# Side-chain swaps in a minibinder against Kiloniella sulfite reductase

The starting design was an 81-residue minibinder that sat with its second and third helices against sulfite reductase from Kiloniella, or possibly one domain of it.

Target sequence: MSLQIMTANRLLGGGVVYFGENEEWTDHFASAKAVEDNDGAAALLTEAEKAEANQLIVGPYLIKVERNEAGLQPLSVKEGIRAKGPTVLYGHGTPANSSESVSSGPVKE

Starting binder: SRRRRIIMMIVDVLKQLLATGKATAKERATVKIFIQNAETSPGLSDDYFKAVFRAIGKIVRKHGLPELDREMARLKKMLLQ

Modelled complex:
């Protein structure tokens, strides 16, 4: 069975994000909302279009994943690398499950 | 640097897109943020620009702007070789 999730980049900061099970955008691949049919995919596209229109994300697209005993797994090497972090701000990789670069705004005085 | 020059060429195409008057208010707001990010944020990733090219491609095709679509495709190849 082929599962799909929705991914994009944050408009501000450029970090890799996924549309999550809690219906919020998350940088945690494992928390992505997986769908298994065309109705689910259409709902993800609707949520992505909403988020893009509200300037939260940019360039959303569906990717295929699978579920195993360890959770969601990417089906492509590229998306696996992307989930693990080389797509963050400033062209330097950080783990995809880290929002270090975004949370590194001014460190209080 | 060559990368910075290509990014500024992308910014120029985005400004031309705004000048057409064809983009919706929300599309214009998004494009202005792309311009601001490109002008002020250091080290934007290739992955981010791929997302930008997807978003801009949708806008220019939606509004029938093939000359801008071709220029964005050319700049994508130059940037992401």
């Amino acid at each position: 069975m082929s599962l799909q999730i929705m991914t994009a980049n944050r408009l501000l900061g450029g970090g890799v994000v996924y549309f999550g099970e809690n219906e919020e955008w998350t940088d945690h691949f494992a928390s992505a909302k997986a769908v298994e049919d065309n109705d689910g995919a259409a709902a993800l596209l609707t949520e992505a279009e909403k988020a893009e229109a509200n300037q939260l994300i940019v360039g959303p697209y569906l990717i295929k994943v699978e579920r195993n005993e360890a959770g969601l797994q990417p089906l492509s090497v590229k998306e696996g690398i992307r989930a693990k972090g080389p797509t963050v701000l400033y062209g330097h990789g950080t783990p995809a499950n880290s929002s270090e670069s975004v949370s590194s705004g001014p460190v209080k005085e | 640097s060559r990368r910075r020059r290509i990014i500024m060429m992308i910014v120029d195409v985005l400004k031309q897109l705004l000048a057409t008057g064809k983009a919706t208010a929300k599309e214009r707001a998004t494009v202005k943020i792309f311009i601001q990010n490109a002008e002020t944020s250091p080290g934007l990733s290739d992955d981010y620009f791929k997302a930008v090219f997807r978003a801009i491609g949708k806008i220019v095709r939606k509004h029938g702007l093939p000359e801008l679509d071709r220029e964005m495709a050319r700049l994508k190849k130059m940037l992401l070789q």

All structures and binding outcomes here were predicted, not measured.

On binder helix 2, I33, F34 and N37 gathered around the target's loop residue L11. On helix 3, A51 rested against target N9 and V58, while D47 and K58 formed salt bridges with target R82 and E52, respectively. Each mutant was built on the best design up to that point, the working design.

## S41N+K50E

Neither S41, in a binder loop, nor K50, on helix 3, had a lasting target contact. The binder with both swaps was predicted to outbind the start and became the working design.

E50 formed a salt bridge with target K78, while N41 stayed free. Reversing the charge beside a lysine probably helped, though neither swap was tested alone.

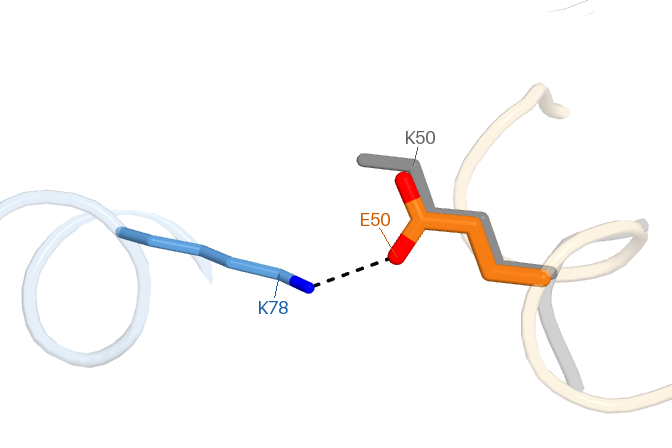
K50E beside target K78, with the old side chain gray, the new one orange and target residues blue. These views use one predicted model apiece and draw its polar contacts as dashes; the discussion ignores those that don't recur across predictions.

## A51L+K58R

On binder helix 3, A51 lay against target N9 and V58, and K58 paired with target E52. The model suggested that these swaps greatly hindered recognition, and they were dropped.

No reliable bound arrangement emerged. Arginine keeps the positive charge, so crowding by leucine seems the likelier cause, but their effects were not separated.

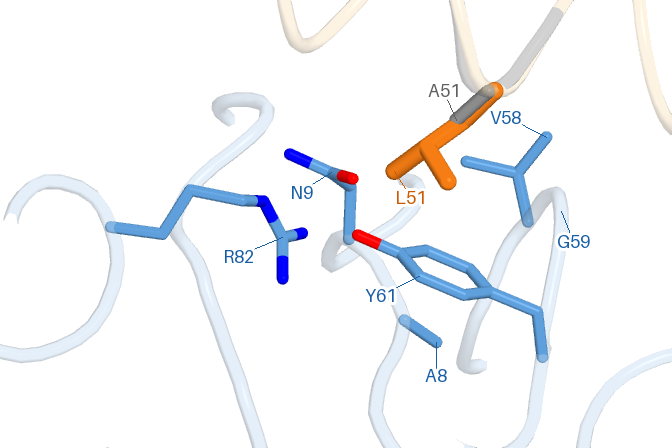
A51L laid onto the earlier pose, with target A8, N9, V58, G59, Y61 and R82.

## L44D

Binder loop residue L44 only grazed target G13. When L44D was introduced, predicted binding weakened, so leucine stayed.

D44 found no steady partner, and binder N37 lost its hydrogen bond to the target's L11 backbone. A charge here may have unsettled the loop and the neighboring helix.

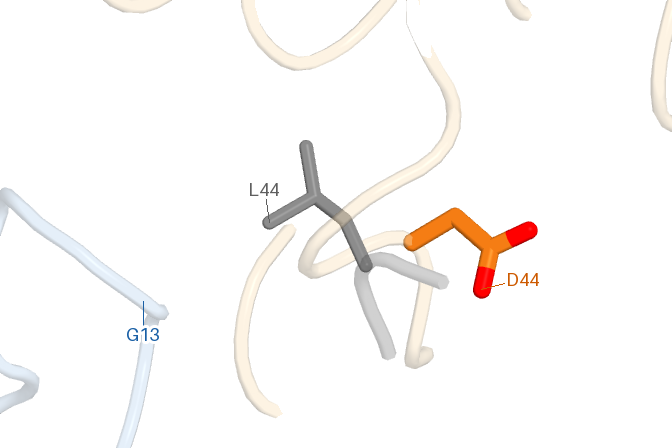
L44D near target G13.

## F34W

F34, on binder helix 2, leaned on target L11 and V58. Applied to the working design, F34W disfavored binding in the model and was set aside.

Tryptophan kept the V58 contact but lost L11, suggesting that the larger ring fitted this hydrophobic patch poorly.

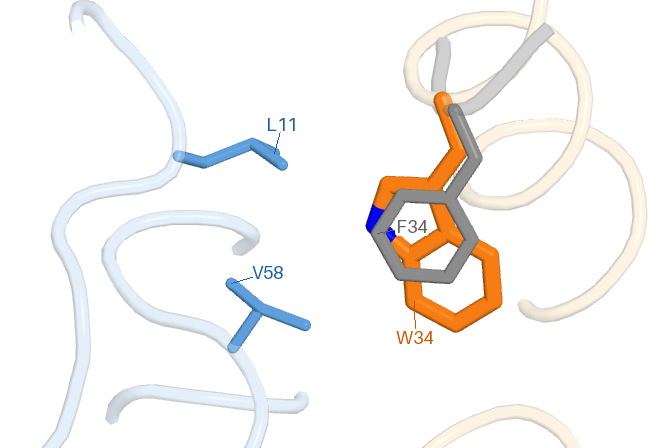
F34W with target L11 and V58, the old binder laid onto the new pose.

## R54Y+K58R

On helix 3, binder R54 hydrogen-bonded to the target's G59 backbone and lay along G59 and Y61, near the positive K78 and R82. Binder K58 bridged to target E52. The double mutant was predicted to fall far short of the working design and was discarded.

It could not be placed with confidence. Losing arginine's backbone hydrogen bond is a plausible cause, although K58R may have contributed.

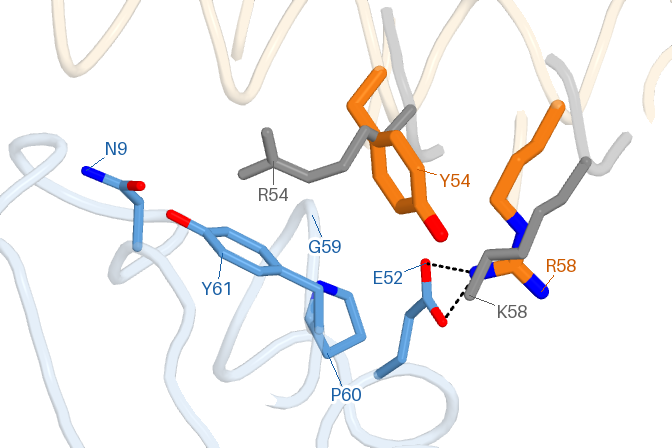
R54Y+K58R with target N9, E52, G59, P60 and Y61.

## K26W

In the working design, K26 on helix 2 just brushed target A53 and Q55. The model indicated that K26W enhanced recognition, and the swap was carried forward.

W26 settled against target E52 and A53, with a backbone hydrogen bond to Q55. Binder Y48 also gained a hydrogen bond to the target's L11 backbone. The broad ring probably covered the target helix better than a flexible lysine.

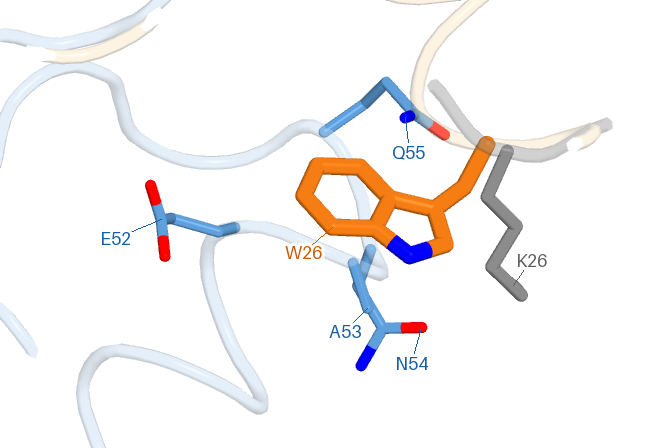
K26W with target E52, A53, N54 and Q55.

## T30K+N37W

On binder helix 2, T30 touched target L11 and hydrogen-bonded to Q55, while N37 bonded to the L11 backbone. With both swaps introduced, modelled binding was much weaker, and neither was kept.

K30 only skimmed target E52 and Q55, and W37 rested on target L12 and G13. Both positions had given up their hydrogen bonds, and either loss could explain the decline.

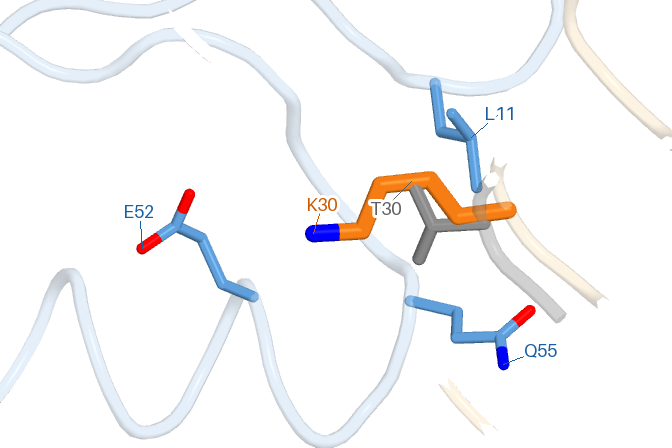
T30K with target L11, E52 and Q55.

## D47H

D47, on binder helix 3, hydrogen-bonded to target N9 and sat against R82 in a salt bridge. D47H strongly disfavored predicted binding, so aspartate remained.

The model found no convincing placement. Histidine is bulkier and mostly neutral, so it presumably could not replace a carboxylate beside arginine.

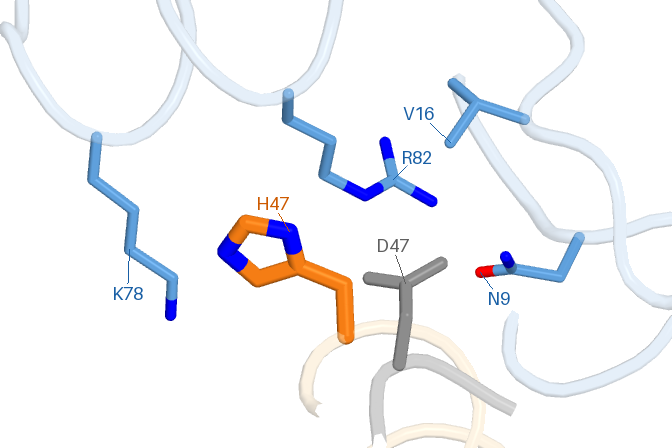
D47H with target N9, V16, K78 and R82.

## F34W+Y48F

Binder F34 contacted target L11 and V58. Y48, on helix 3, covered target G14 and hydrogen-bonded to the L11 backbone. This mutant was computed to underperform the working design by a wide margin and was dropped.

W34 touched both L11 and V58 this time, while F48 met G14 and V58 but lacked the hydroxyl for the hydrogen bond. Since F34W alone had cost less, that hydroxyl may matter, though the earlier comparison predated K26W.

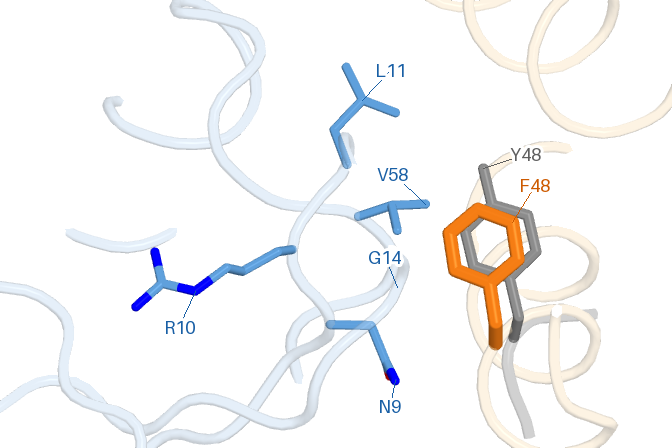
Y48F with target N9, R10, L11, G14 and V58.

## A29N

A29, on binder helix 2, made only glancing contact with target Q55. The model suggested that A29N severely hindered recognition, and alanine was retained.

N29 pressed against Q55 and hydrogen-bonded to it, but the binder shifted. Its W26 and N37 picked up contacts, yet W26 left target E52, T30 left target L11, and Y48 lost its bond to the L11 backbone. The new interactions apparently did not repay that displacement.

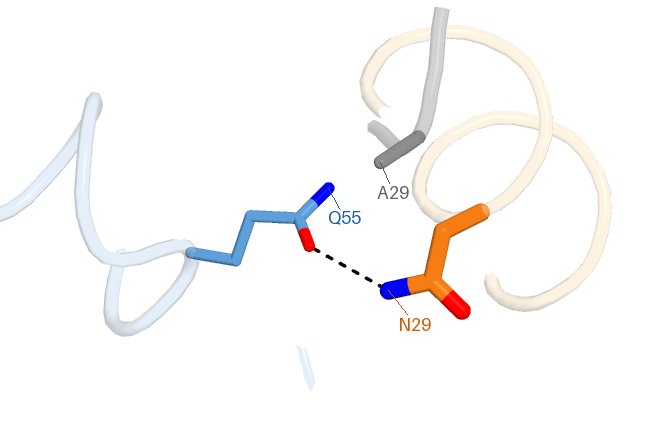
A29N beside target Q55.

## F34I

Binder F34 still lay against target L11 and V58. When F34I was introduced, predicted binding improved greatly, and this became the working design.

I34 contacted only L11, and binder A29 closed up against target Q55. The contacts alone hardly explain so large a gain. Given the tryptophan result, a smaller hydrophobic side chain may have let helix 2 seat better.

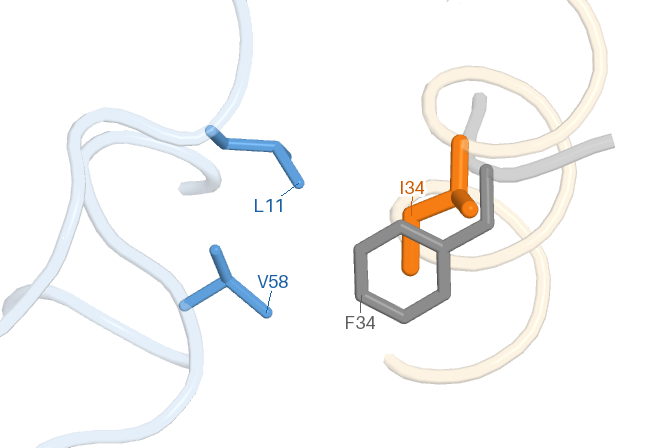
F34I with target L11 and V58.

## T30Q

T30, on binder helix 2, combined contact with target L11 and a hydrogen bond to Q55. Applied to the working design, T30Q heavily disfavored modelled binding and was not kept.

No dependable pose resulted. Glutamine can hydrogen-bond too, but it is probably too long for a site that suited compact, branched threonine.

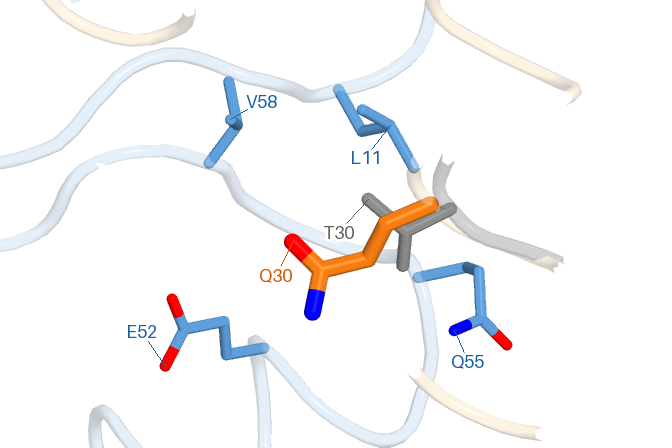
T30Q laid onto the earlier pose, with target L11, E52, Q55 and V58.

## R54L

Binder R54 ran along target G59 and Y61, bonding to the G59 backbone despite positive charges nearby. The binder with R54L was predicted to trail far behind the working design, so arginine stayed.

L54 scarcely reached G59. Binder A29 also lost its contact with target Q55, and N37 its hydrogen bond to the target's L12 backbone. Arginine's reach and hydrogen bonding seemingly outweighed any repulsion.

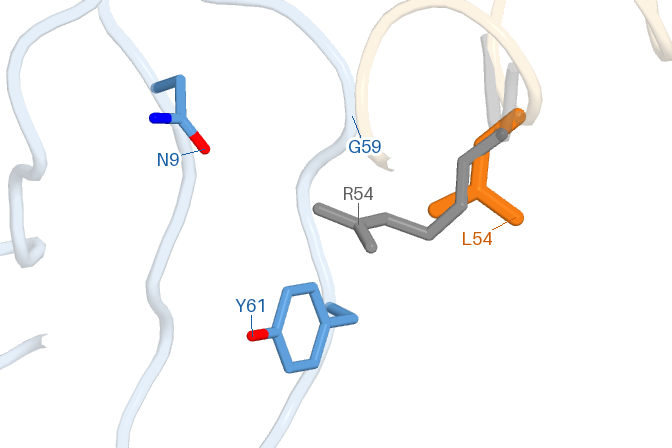
R54L with target N9, G59 and Y61.

## K58Y

K58, on binder helix 3, held the salt bridge to target E52. According to the model, K58Y sharply hindered recognition, and it was rejected.

The binder took a different pose, with Y58 against target N54 and L56. The charge pair had probably helped hold helix 3 in register.

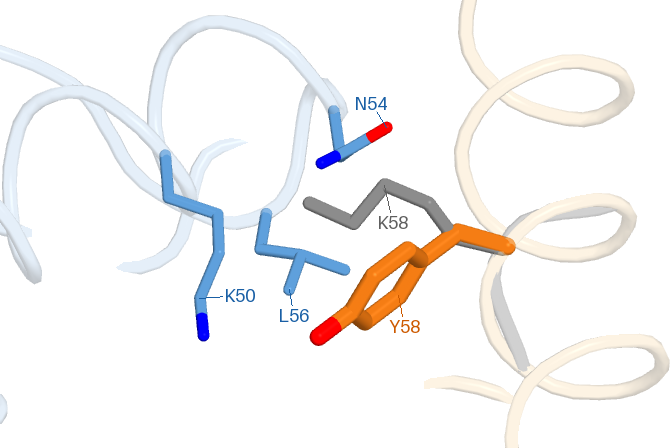
K58Y with target K50, N54 and L56, the old binder laid onto the new pose.

## I33V+V52E

Binder I33, on helix 2, nestled against target L11 and Q55, while V52, on helix 3, lightly touched target V58. With these swaps in place, expected binding fell steeply, and both were dropped.

The binder's placement became uncertain. Valine may have left a gap, or glutamate may have put a charge in hydrophobic surroundings; this mutant could not distinguish the two.

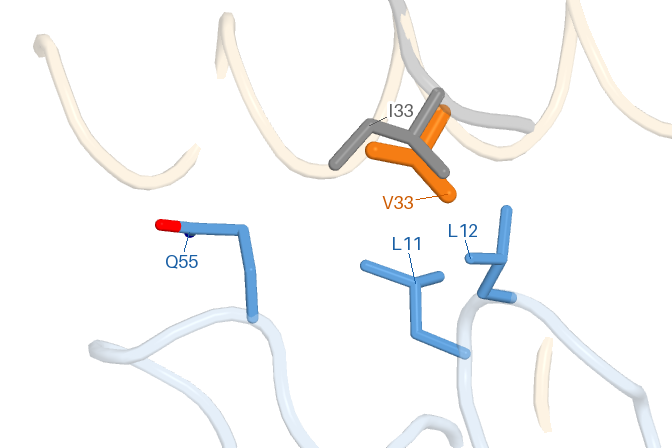
I33V laid onto the earlier pose, with target L11, L12 and Q55.

## A51W

The methyl group of binder A51 sat against target N9 and V58. A51W strongly disfavored binding in the prediction, leaving the working design unchanged.

As with the mutant carrying A51L, no credible complex formed. Helix 3 likely ran too close to the target here to admit a large side chain.

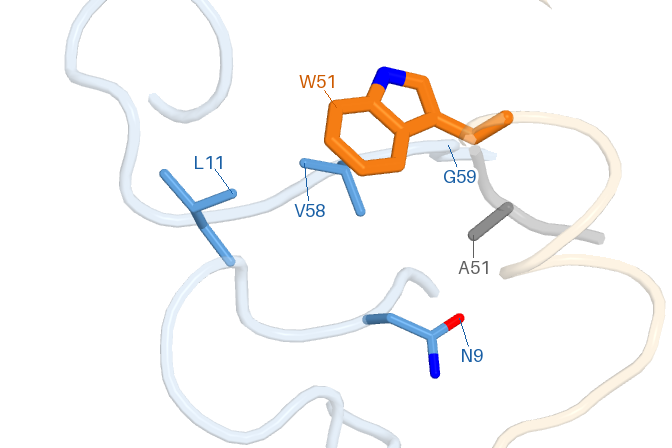
A51W with target N9, L11, V58 and G59.

## What this target wants from a binder

The best design overall carried K26W+F34I+S41N+K50E. It was predicted to bind far better than the start, with a confidently modelled interface.

Final binder: SRRRRIIMMIVDVLKQLLATGKATAWERATVKIIIQNAETNPGLSDDYFEAVFRAIGKIVRKHGLPELDREMARLKKMLLQ

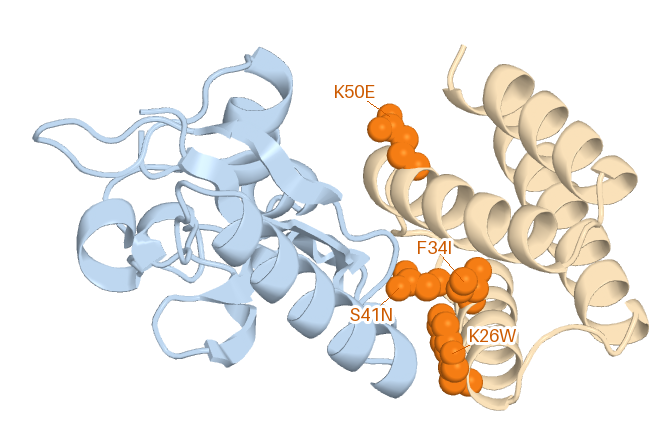
The final complex, with the target pale blue, the binder pale orange and side chains that differ from the start as orange spheres.

On binder helix 2, the predictions favor a close fit around target L11 and Q55: small A29, compact polar T30, and aliphatic I33 and I34. N37 supplies hydrogen bonds to the target's L11 and L12 backbone. A large aromatic suits position 26, against target E52 and A53.

On helix 3, they favor complementary charges, with D47 facing target R82, K58 facing target E52, and probably E50 facing target K78. They also favor a small residue at 51, and side chains that donate hydrogen bonds to the target backbone at R54 and, less certainly, Y48.

The predictions argue against extra bulk at binder positions 29, 30, 34 and 51, aspartate at loop position 44, and trading salt bridges or backbone hydrogen bonds for hydrophobic contact.